Scientist: The target is a CatB-related O-acetyltransferase from Acetobacteraceae: MSRFSIGKYCSIAGGVIISLGNHRTDTFTTYPFKSLKSEWKNIPDNINDHSTKGDVCIGNDVWIGSGAFIGSGVSIGDGAVIGAKAVVVKDVPAYGIAVGNPARVARSRFDQNTIERLLNIRWWELPHDSVESIIPALMSKNSSIILDEFERIRSEIDLLHSNVDAK

The starting design is an 80-residue minibinder: KRSVTVKFKGPNGKTKELTVEVDDDDPSIIIRLKFDDDGTFSTGGVKLTFTLEEDDDDDDEFVLTLRVDGKPRIVRFRVR

This is the structural model for those sequences.
Amino acid sequence: MSRFSIGKYCSIAGGVIISLGNHRTDTFTTYPFKSLKSEWKNIPDNINDHSTKGDVCIGNDVWIGSGAFIGSGVSIGDGAVIGAKAVVVKDVPAYGIAVGNPARVARSRFDQNTIERLLNIRWWELPHDSVESIIPALMSKNSSIILDEFERIRSEIDLLHSNVDAK
Amino acid sequence: KRSVTVKFKGPNGKTKELTVEVDDDDPSIIIRLKFDDDGTFSTGGVKLTFTLEEDDDDDDEFVLTLRVDGKPRIVRFRVR
Repeated sequence: MSRFSIGKYCSIAGGVIISLGNHRTDTFTTYPFKSLKSEWKNIPDNINDHSTKGDVCIGNDVWIGSGAFIGSGVSIGDGAVIGAKAVVVKDVPAYGIAVGNPARVARSRFDQNTIERLLNIRWWELPHDSVESIIPALMSKNSSIILDEFERIRSEIDLLHSNVDAK
Repeated sequence: KRSVTVKFKGPNGKTKELTVEVDDDDPSIIIRLKFDDDGTFSTGGVKLTFTLEEDDDDDDEFVLTLRVDGKPRIVRFRVR
């Protein structure tokens, strides 16, 4: 079983590939005898000829550029950007910009304090109408006034959910 | 070399395409999810989860389960 997940408000350009597994290199052969069992006899029942480094998990508000490759087991954090034709074989932190082959984090979209605030706000979890109401702010450059507004809106939504649960 | 294009309804009912490519040397294990070359694939306000499993009854057949905020769609495809 192989799993790939991708969160809300992501954009994936054309030609992007998600790889879910590899040939094994820790056994005496890399040849996939089991997967070609119609051509071979004496295949062990409980030995796999492939491995995975795990599921691929892509967060929210992620932009993946044209032709990028995401390897198995990679986590891409919320708000990250993957450059065109990047080969991502290691995790990318939230709001990191990763480019190249192999991909390296070239910079972050924001300073660490802003990233921490955005990760606590999690605007992508707001209801549709709430997100719609803040689109102009979401399309604005970083400012502490706008971040304060996002935090206020998050708190109001959280309070509404708490009141429903409390009855 | 072998591939199957899966069509599914994304957010707001629009049809999206995803190509599942299977390695010719290992049609059952090296699976690549390739997004269409034309246009941007966007998730919008939903989370997508793709689960790929080998079919219990026919090990040449795979089950791709796509969940869109908990709404599953099962796609079965065969490699030779």

Where do they meet?

Colleague: Mostly along the target's N-terminal strands, which pair with binder strands through backbone hydrogen bonds. Binder side chains cover the target's hydrophobic Phe4, Ile6, Ile12 and Ile18, and a binder loop meets the target's turn from Gly7 to Cys10. All structures, and all effects on binding, are computed rather than measured. Each variant is compared with the best design so far, the reference.

Scientist: What do the binder replacements Asp26Gly and Leu52Phe do?

Colleague: Their predicted effect is neutral, so neither is kept. Loop residue 26 loses its contact with target Pro32, but also a charge clash with target Asp49. Phe52 retains the strand's backbone bond to target Ser2 and reaches target Leu20, with no net benefit.

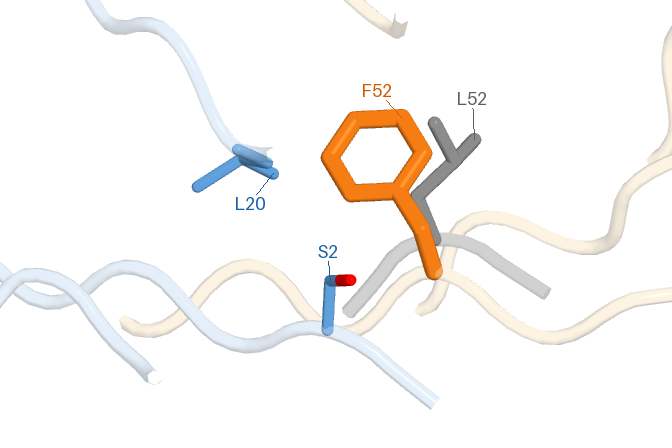
Leu52Phe with target Ser2 and Leu20, the old side chain gray, the new one orange and target residues blue. The close-ups each come from a single predicted structure, whose polar contacts are dashed; the text follows the consensus of the predictions, so the two can differ.

Scientist: And Val46Glu with Leu52Val?

Colleague: The predicted effect is again neutral. Loop residue 46 only skims target Gly7 and Lys8 either way. Val52 keeps the backbone bond to target Ser2, suggesting the main chain matters most there.

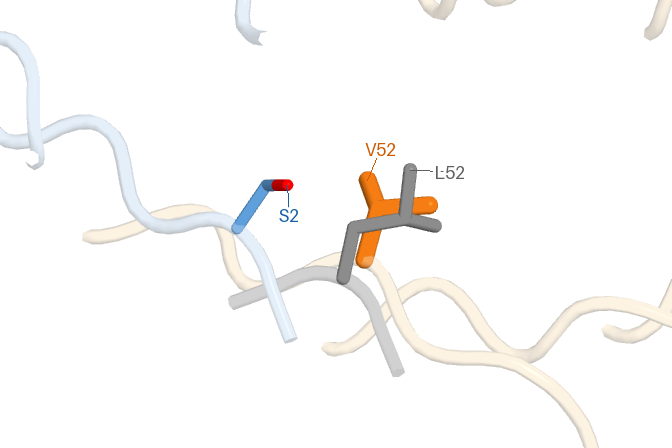
Leu52Val beside target Ser2.

Scientist: What about Leu33Ile with Phe50Arg?

Colleague: That has a strongly negative predicted effect, and the binder cannot be placed reliably. Both original strand residues rest against target Phe4, and Leu33 also meets target Ile18. Burying a charged arginine there is a plausible cause, though isoleucine's different branching could contribute.

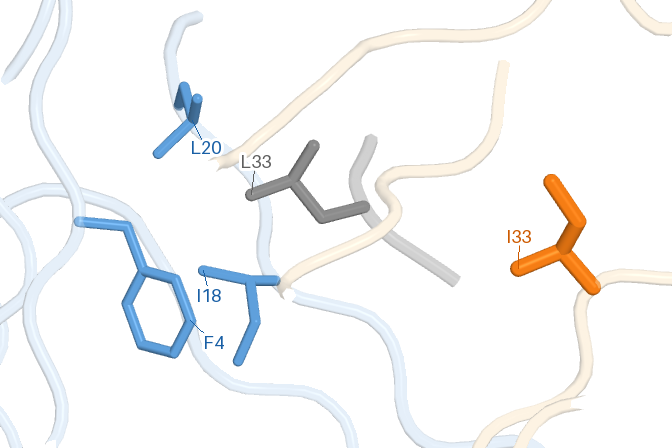
Leu33Ile, laid onto the earlier design's pose, with target Phe4, Ile18 and Leu20.

Scientist: How does Leu48Pro with Leu52Val fare?

Colleague: The prediction is sharply negative, leaving no dependable arrangement. Leu48 normally lies against target Ile6 and pairs with its backbone. Proline lacks an amide hydrogen and fits strands poorly. Since Leu52Val is tolerated in another pairing, proline is the likelier cause.

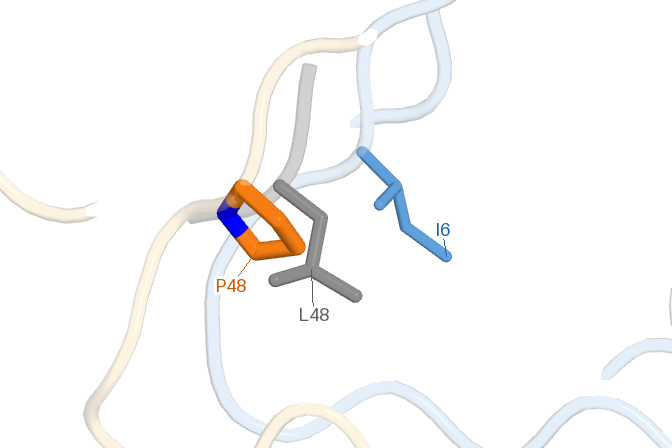
Leu48Pro beside target Ile6.

Scientist: Suppose we take Asp25Met and Thr43Arg?

Colleague: A large negative effect is predicted, with the binder's placement uncertain. Asp25 is peripheral, whereas Thr43 touches target Ile6 and hydrogen-bonds to the backbone of target Gly7, Tyr9 and Cys10. A long arginine probably cannot fit this turn as a small hydroxyl-bearing residue does.

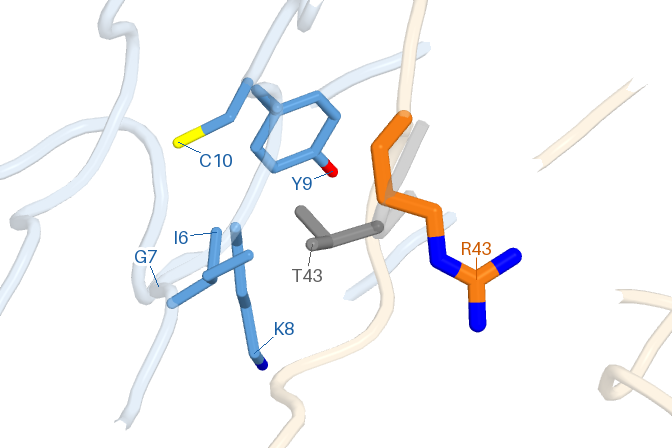
Thr43Arg with target Ile6 through Cys10.

Scientist: What happens with Val46Ser and Phe50Leu?

Colleague: The predicted effect is positive, and this variant becomes the reference. Ser46 stays at the fringe, while Leu50 keeps both the backbone bond and the packing with target Phe4. Elsewhere, binder Pro27 gains contact with target Pro32, and binder Ile29 leaves target His50. Leucine may fit more easily, or serine may suit an exposed loop, but their contributions cannot be separated.

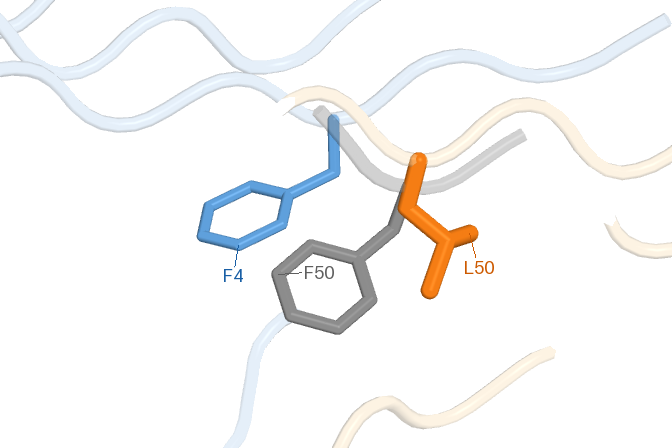
Phe50Leu beside target Phe4.

Scientist: And Asp25Met with Thr51Asn?

Colleague: They come out neutral in the prediction, so the reference stands. Met25 gains contact with target Leu36, and strand residue 51 still touches target Met1, while binder Leu48 loses its packing on target Ile6. Tolerance of Met25 here points to Thr43Arg as the trouble in the earlier pair.

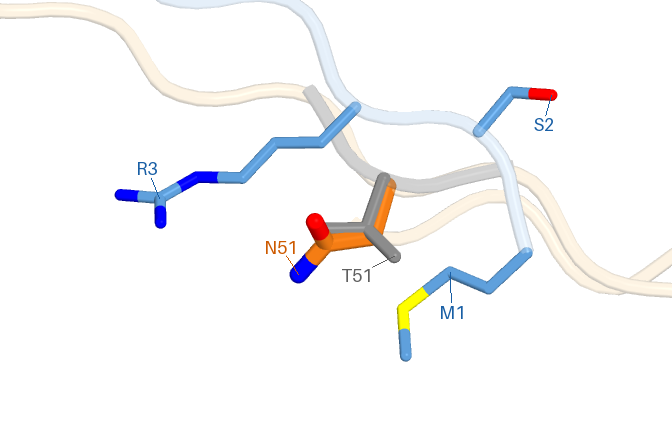
Thr51Asn with target Met1, Ser2 and Arg3.

Scientist: What do Ile30Tyr and Glu53Asp give?

Colleague: No appreciable predicted change. Strand residue 30 trades target Ile17 for target His23, and the shorter acid at 53 still reaches target Met1. Both positions seem to allow some variation.

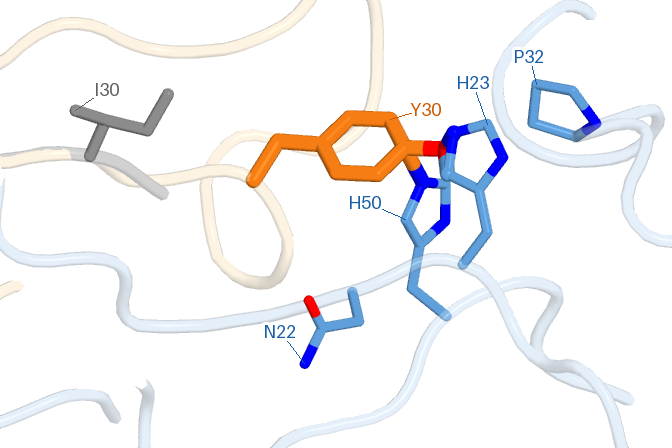
Ile30Tyr, the old binder laid onto the new pose, with target Asn22, His23, Pro32 and His50.

Scientist: How about Leu48Val with Glu53Pro?

Colleague: The computed effect is strongly negative. Val48 keeps its backbone bond to target Ile6 but loses the packing, and Pro53 only grazes target Met1. Binder Ile31 also loses its backbone bond to target Ile18 and its contact with target Leu20. Neutral variants lose the Ile6 packing too, so proline distorting the strand may matter as well as valine's shorter reach.

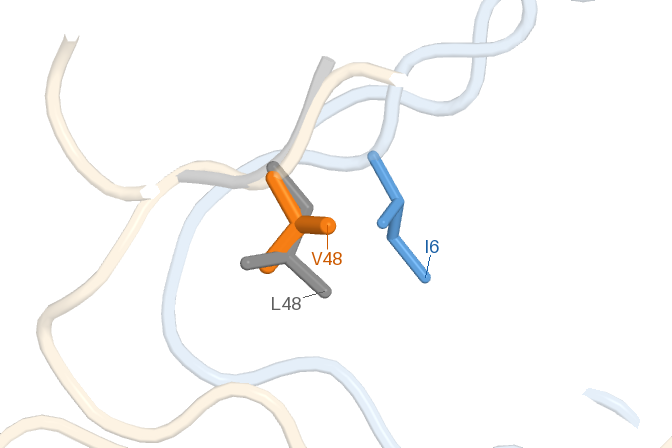
Leu48Val beside target Ile6.

Scientist: And Arg32Leu with Thr43Lys?

Colleague: The predicted effect is heavily negative, and no trustworthy complex emerges. In the reference, Arg32 lies against target Ile17 while Thr43 bonds to the target's turn. Both variants with a long, positive residue at 43 fare alike, which suggests that site needs threonine's compact fit, although neither changes it alone.

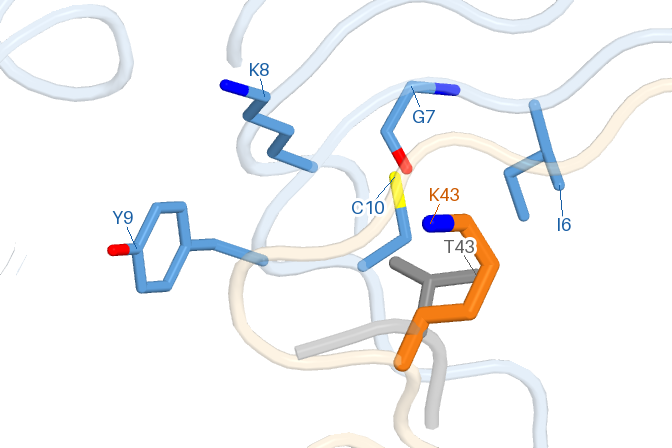
Thr43Lys with target Ile6 through Cys10.

Scientist: What does Phe35Ala do by itself?

Colleague: Its predicted effect is strongly positive, making this the new reference. Although this loop phenylalanine packs against the target in the starting design, by the preceding reference it only brushes target Ala13. Alanine lightly touches target Gly14, and binder Ile30 gains contact with target Ser19. Removing an underused ring may let neighboring strands settle, but the contacts hardly explain so large a gain.

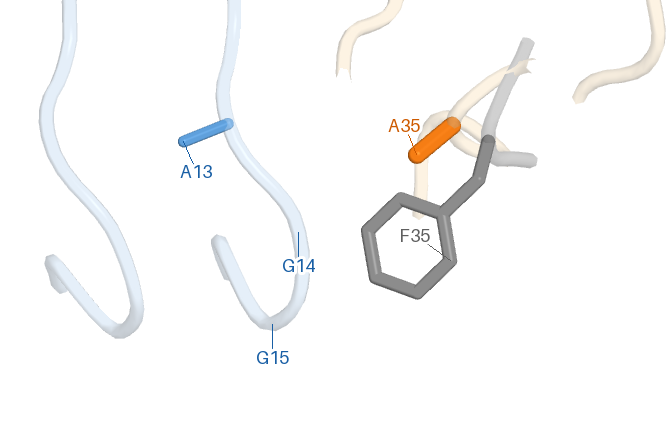
Phe35Ala with target Ala13, Gly14 and Gly15.

Scientist: And Phe41Asn?

Colleague: That is strongly negative in the prediction. This strand position keeps its backbone pairing with target Ile12, but exchanges packing against that residue for another hydrogen bond to its backbone. Binder Asp26 and Pro27 also lose contacts. A polar bond apparently cannot replace the ring's hydrophobic cover.

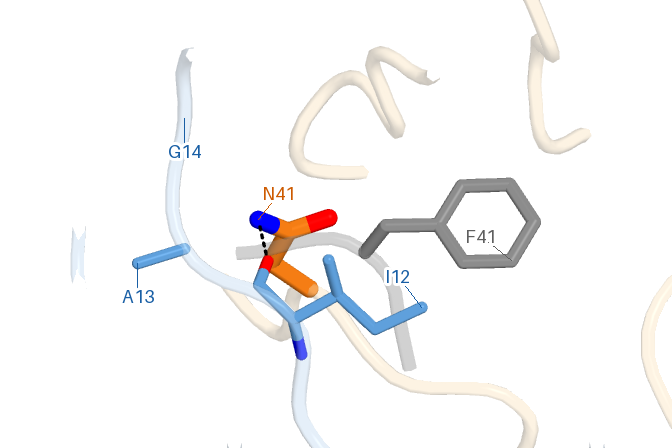
Phe41Asn with target Ile12, Ala13 and Gly14.

Scientist: What about Phe41Leu?

Colleague: It too has a large negative predicted effect. Leucine preserves the backbone bond but loses the packing on target Ile12, and new backbone bonds elsewhere, to target Gly14 and Val16, do not compensate. Hydrophobicity alone seems insufficient here, so the ring's size or shape probably matters.

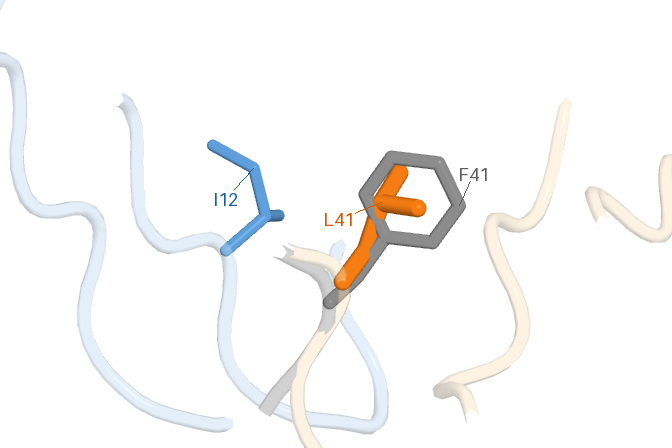
Phe41Leu beside target Ile12.

Scientist: How do Arg32Lys and Thr49Gln fare?

Colleague: Together they have a positive predicted effect, and both enter the reference. Arg32 rests on target Ile17 and Thr49 on target Arg3 and Ser5, whereas the new strand residues make only glancing contacts. The contacts do not explain this gain, and neither replacement can be credited alone.

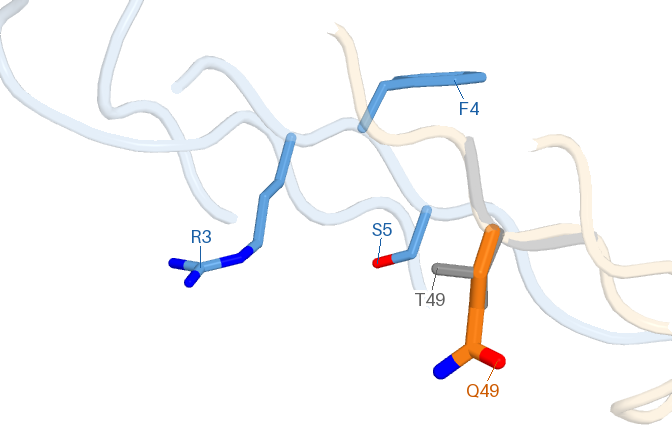
Thr49Gln with target Arg3, Phe4 and Ser5.

Scientist: What follows from Ile29Trp with Gly39Tyr?

Colleague: A strongly negative predicted effect. Trp29 keeps the strand's backbone bond and packing with target Leu20, adding contact with target Gly21 and a hydrogen bond to target His50. However, Tyr39 finds no stable partner where glycine skims the target, and binder Asp25 and Pro27 lose contacts. Tryptophan may displace that neighboring loop, or position 39 may need glycine's flexibility.

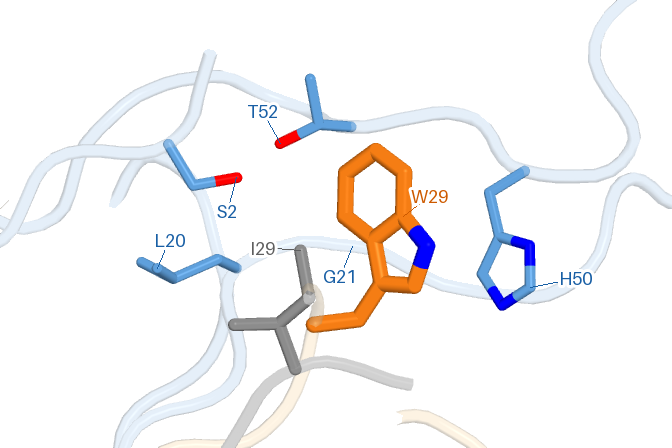
Ile29Trp with target Ser2, Leu20, Gly21, His50 and Thr52.

Scientist: And Ser28Asp with Leu52Val?

Colleague: The modelled effect is neutral, so neither is carried forward. Loop residue 28 remains marginal near target Gly21, and Val52 again preserves the backbone bond to target Ser2. Binder Pro27 loses some packing without evident cost.

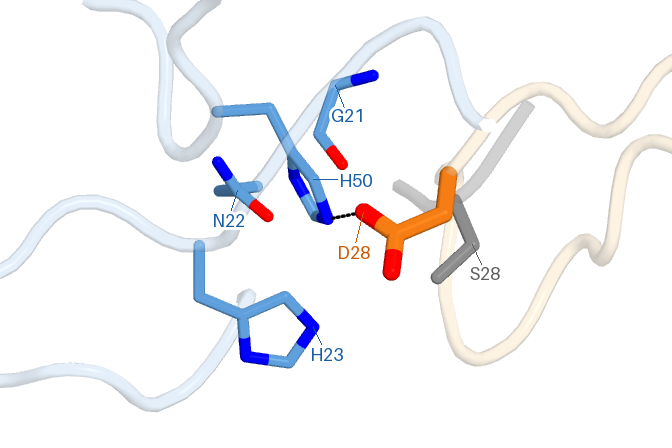
Ser28Asp with target Gly21, Asn22, His23 and His50.

Scientist: What does Leu33Gly do?

Colleague: The predicted effect is severely negative. Leucine sits among target Phe4, Ile12 and Ile18, while glycine holds no lasting contact. The binder shifts and its strand pairing slips: binder Ile29 now bonds to target Ile18, and binder Pro27 to target Leu20. Leu33 therefore seems to anchor the strand in register.

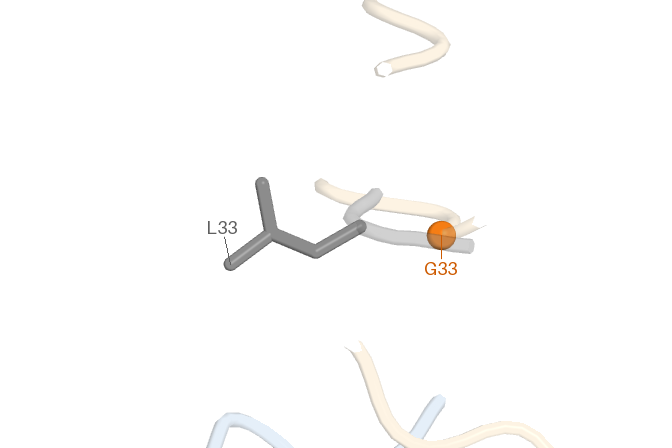
Leu33Gly, the old binder laid onto the new pose, with no target residue drawn.

Scientist: Which design is best overall?

Colleague: The one carrying Phe35Ala, Val46Ser, Phe50Leu, Arg32Lys and Thr49Gln. Their combined predicted effect is strongly positive against the start, and the interface is modelled with confidence. Its sequence is: KRSVTVKFKGPNGKTKELTVEVDDDDPSIIIKLKADDDGTFSTGGSKLQLTLEEDDDDDDEFVLTLRVDGKPRIVRFRVR

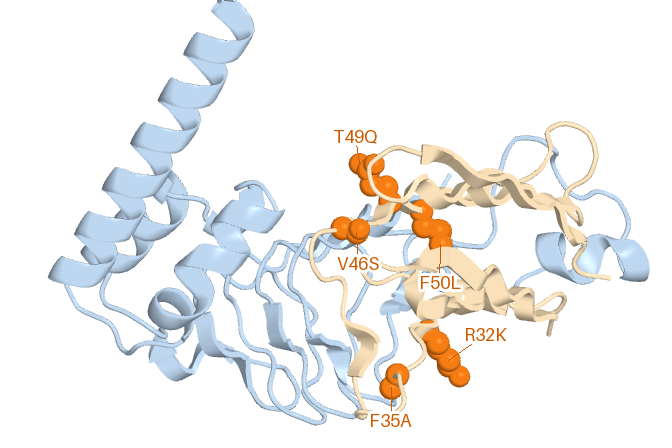
The final complex, target pale blue and binder pale orange, with side chains that differ from the start as orange spheres.

Scientist: So what does this target want from a binder?

Colleague: The predictions favor strand pairing backed by well-fitted hydrophobic side chains. Binder Ile29 and Ile31 pair with target Leu20 and Ile18, binder Phe41 with target Ile12, and binder Leu48, Leu50 and Leu52 with target Ile6, Phe4 and Ser2. At the edge, binder Asp59 and Asp60 form salt bridges with target Lys37, though their importance is untested.

The clearest preferences, each from single replacements, are leucine over glycine at 33, phenylalanine over leucine or asparagine at 41, and alanine over phenylalanine at 35. Paired replacements suggest keeping a compact threonine at 43 for the target's turn and leucines at 48 and 50. They also favor Ser46 alongside Leu50, and Lys32 with Gln49. Position 52 accepts several hydrophobic side chains.

The predictions argue, less directly, against proline in the pairing strand, long positive side chains at 43 or 50, and bulky aromatics at 29 and 39 together. Extra contacts alone do not assure better predicted binding, so preserving the strand register and hydrophobic anchors comes first.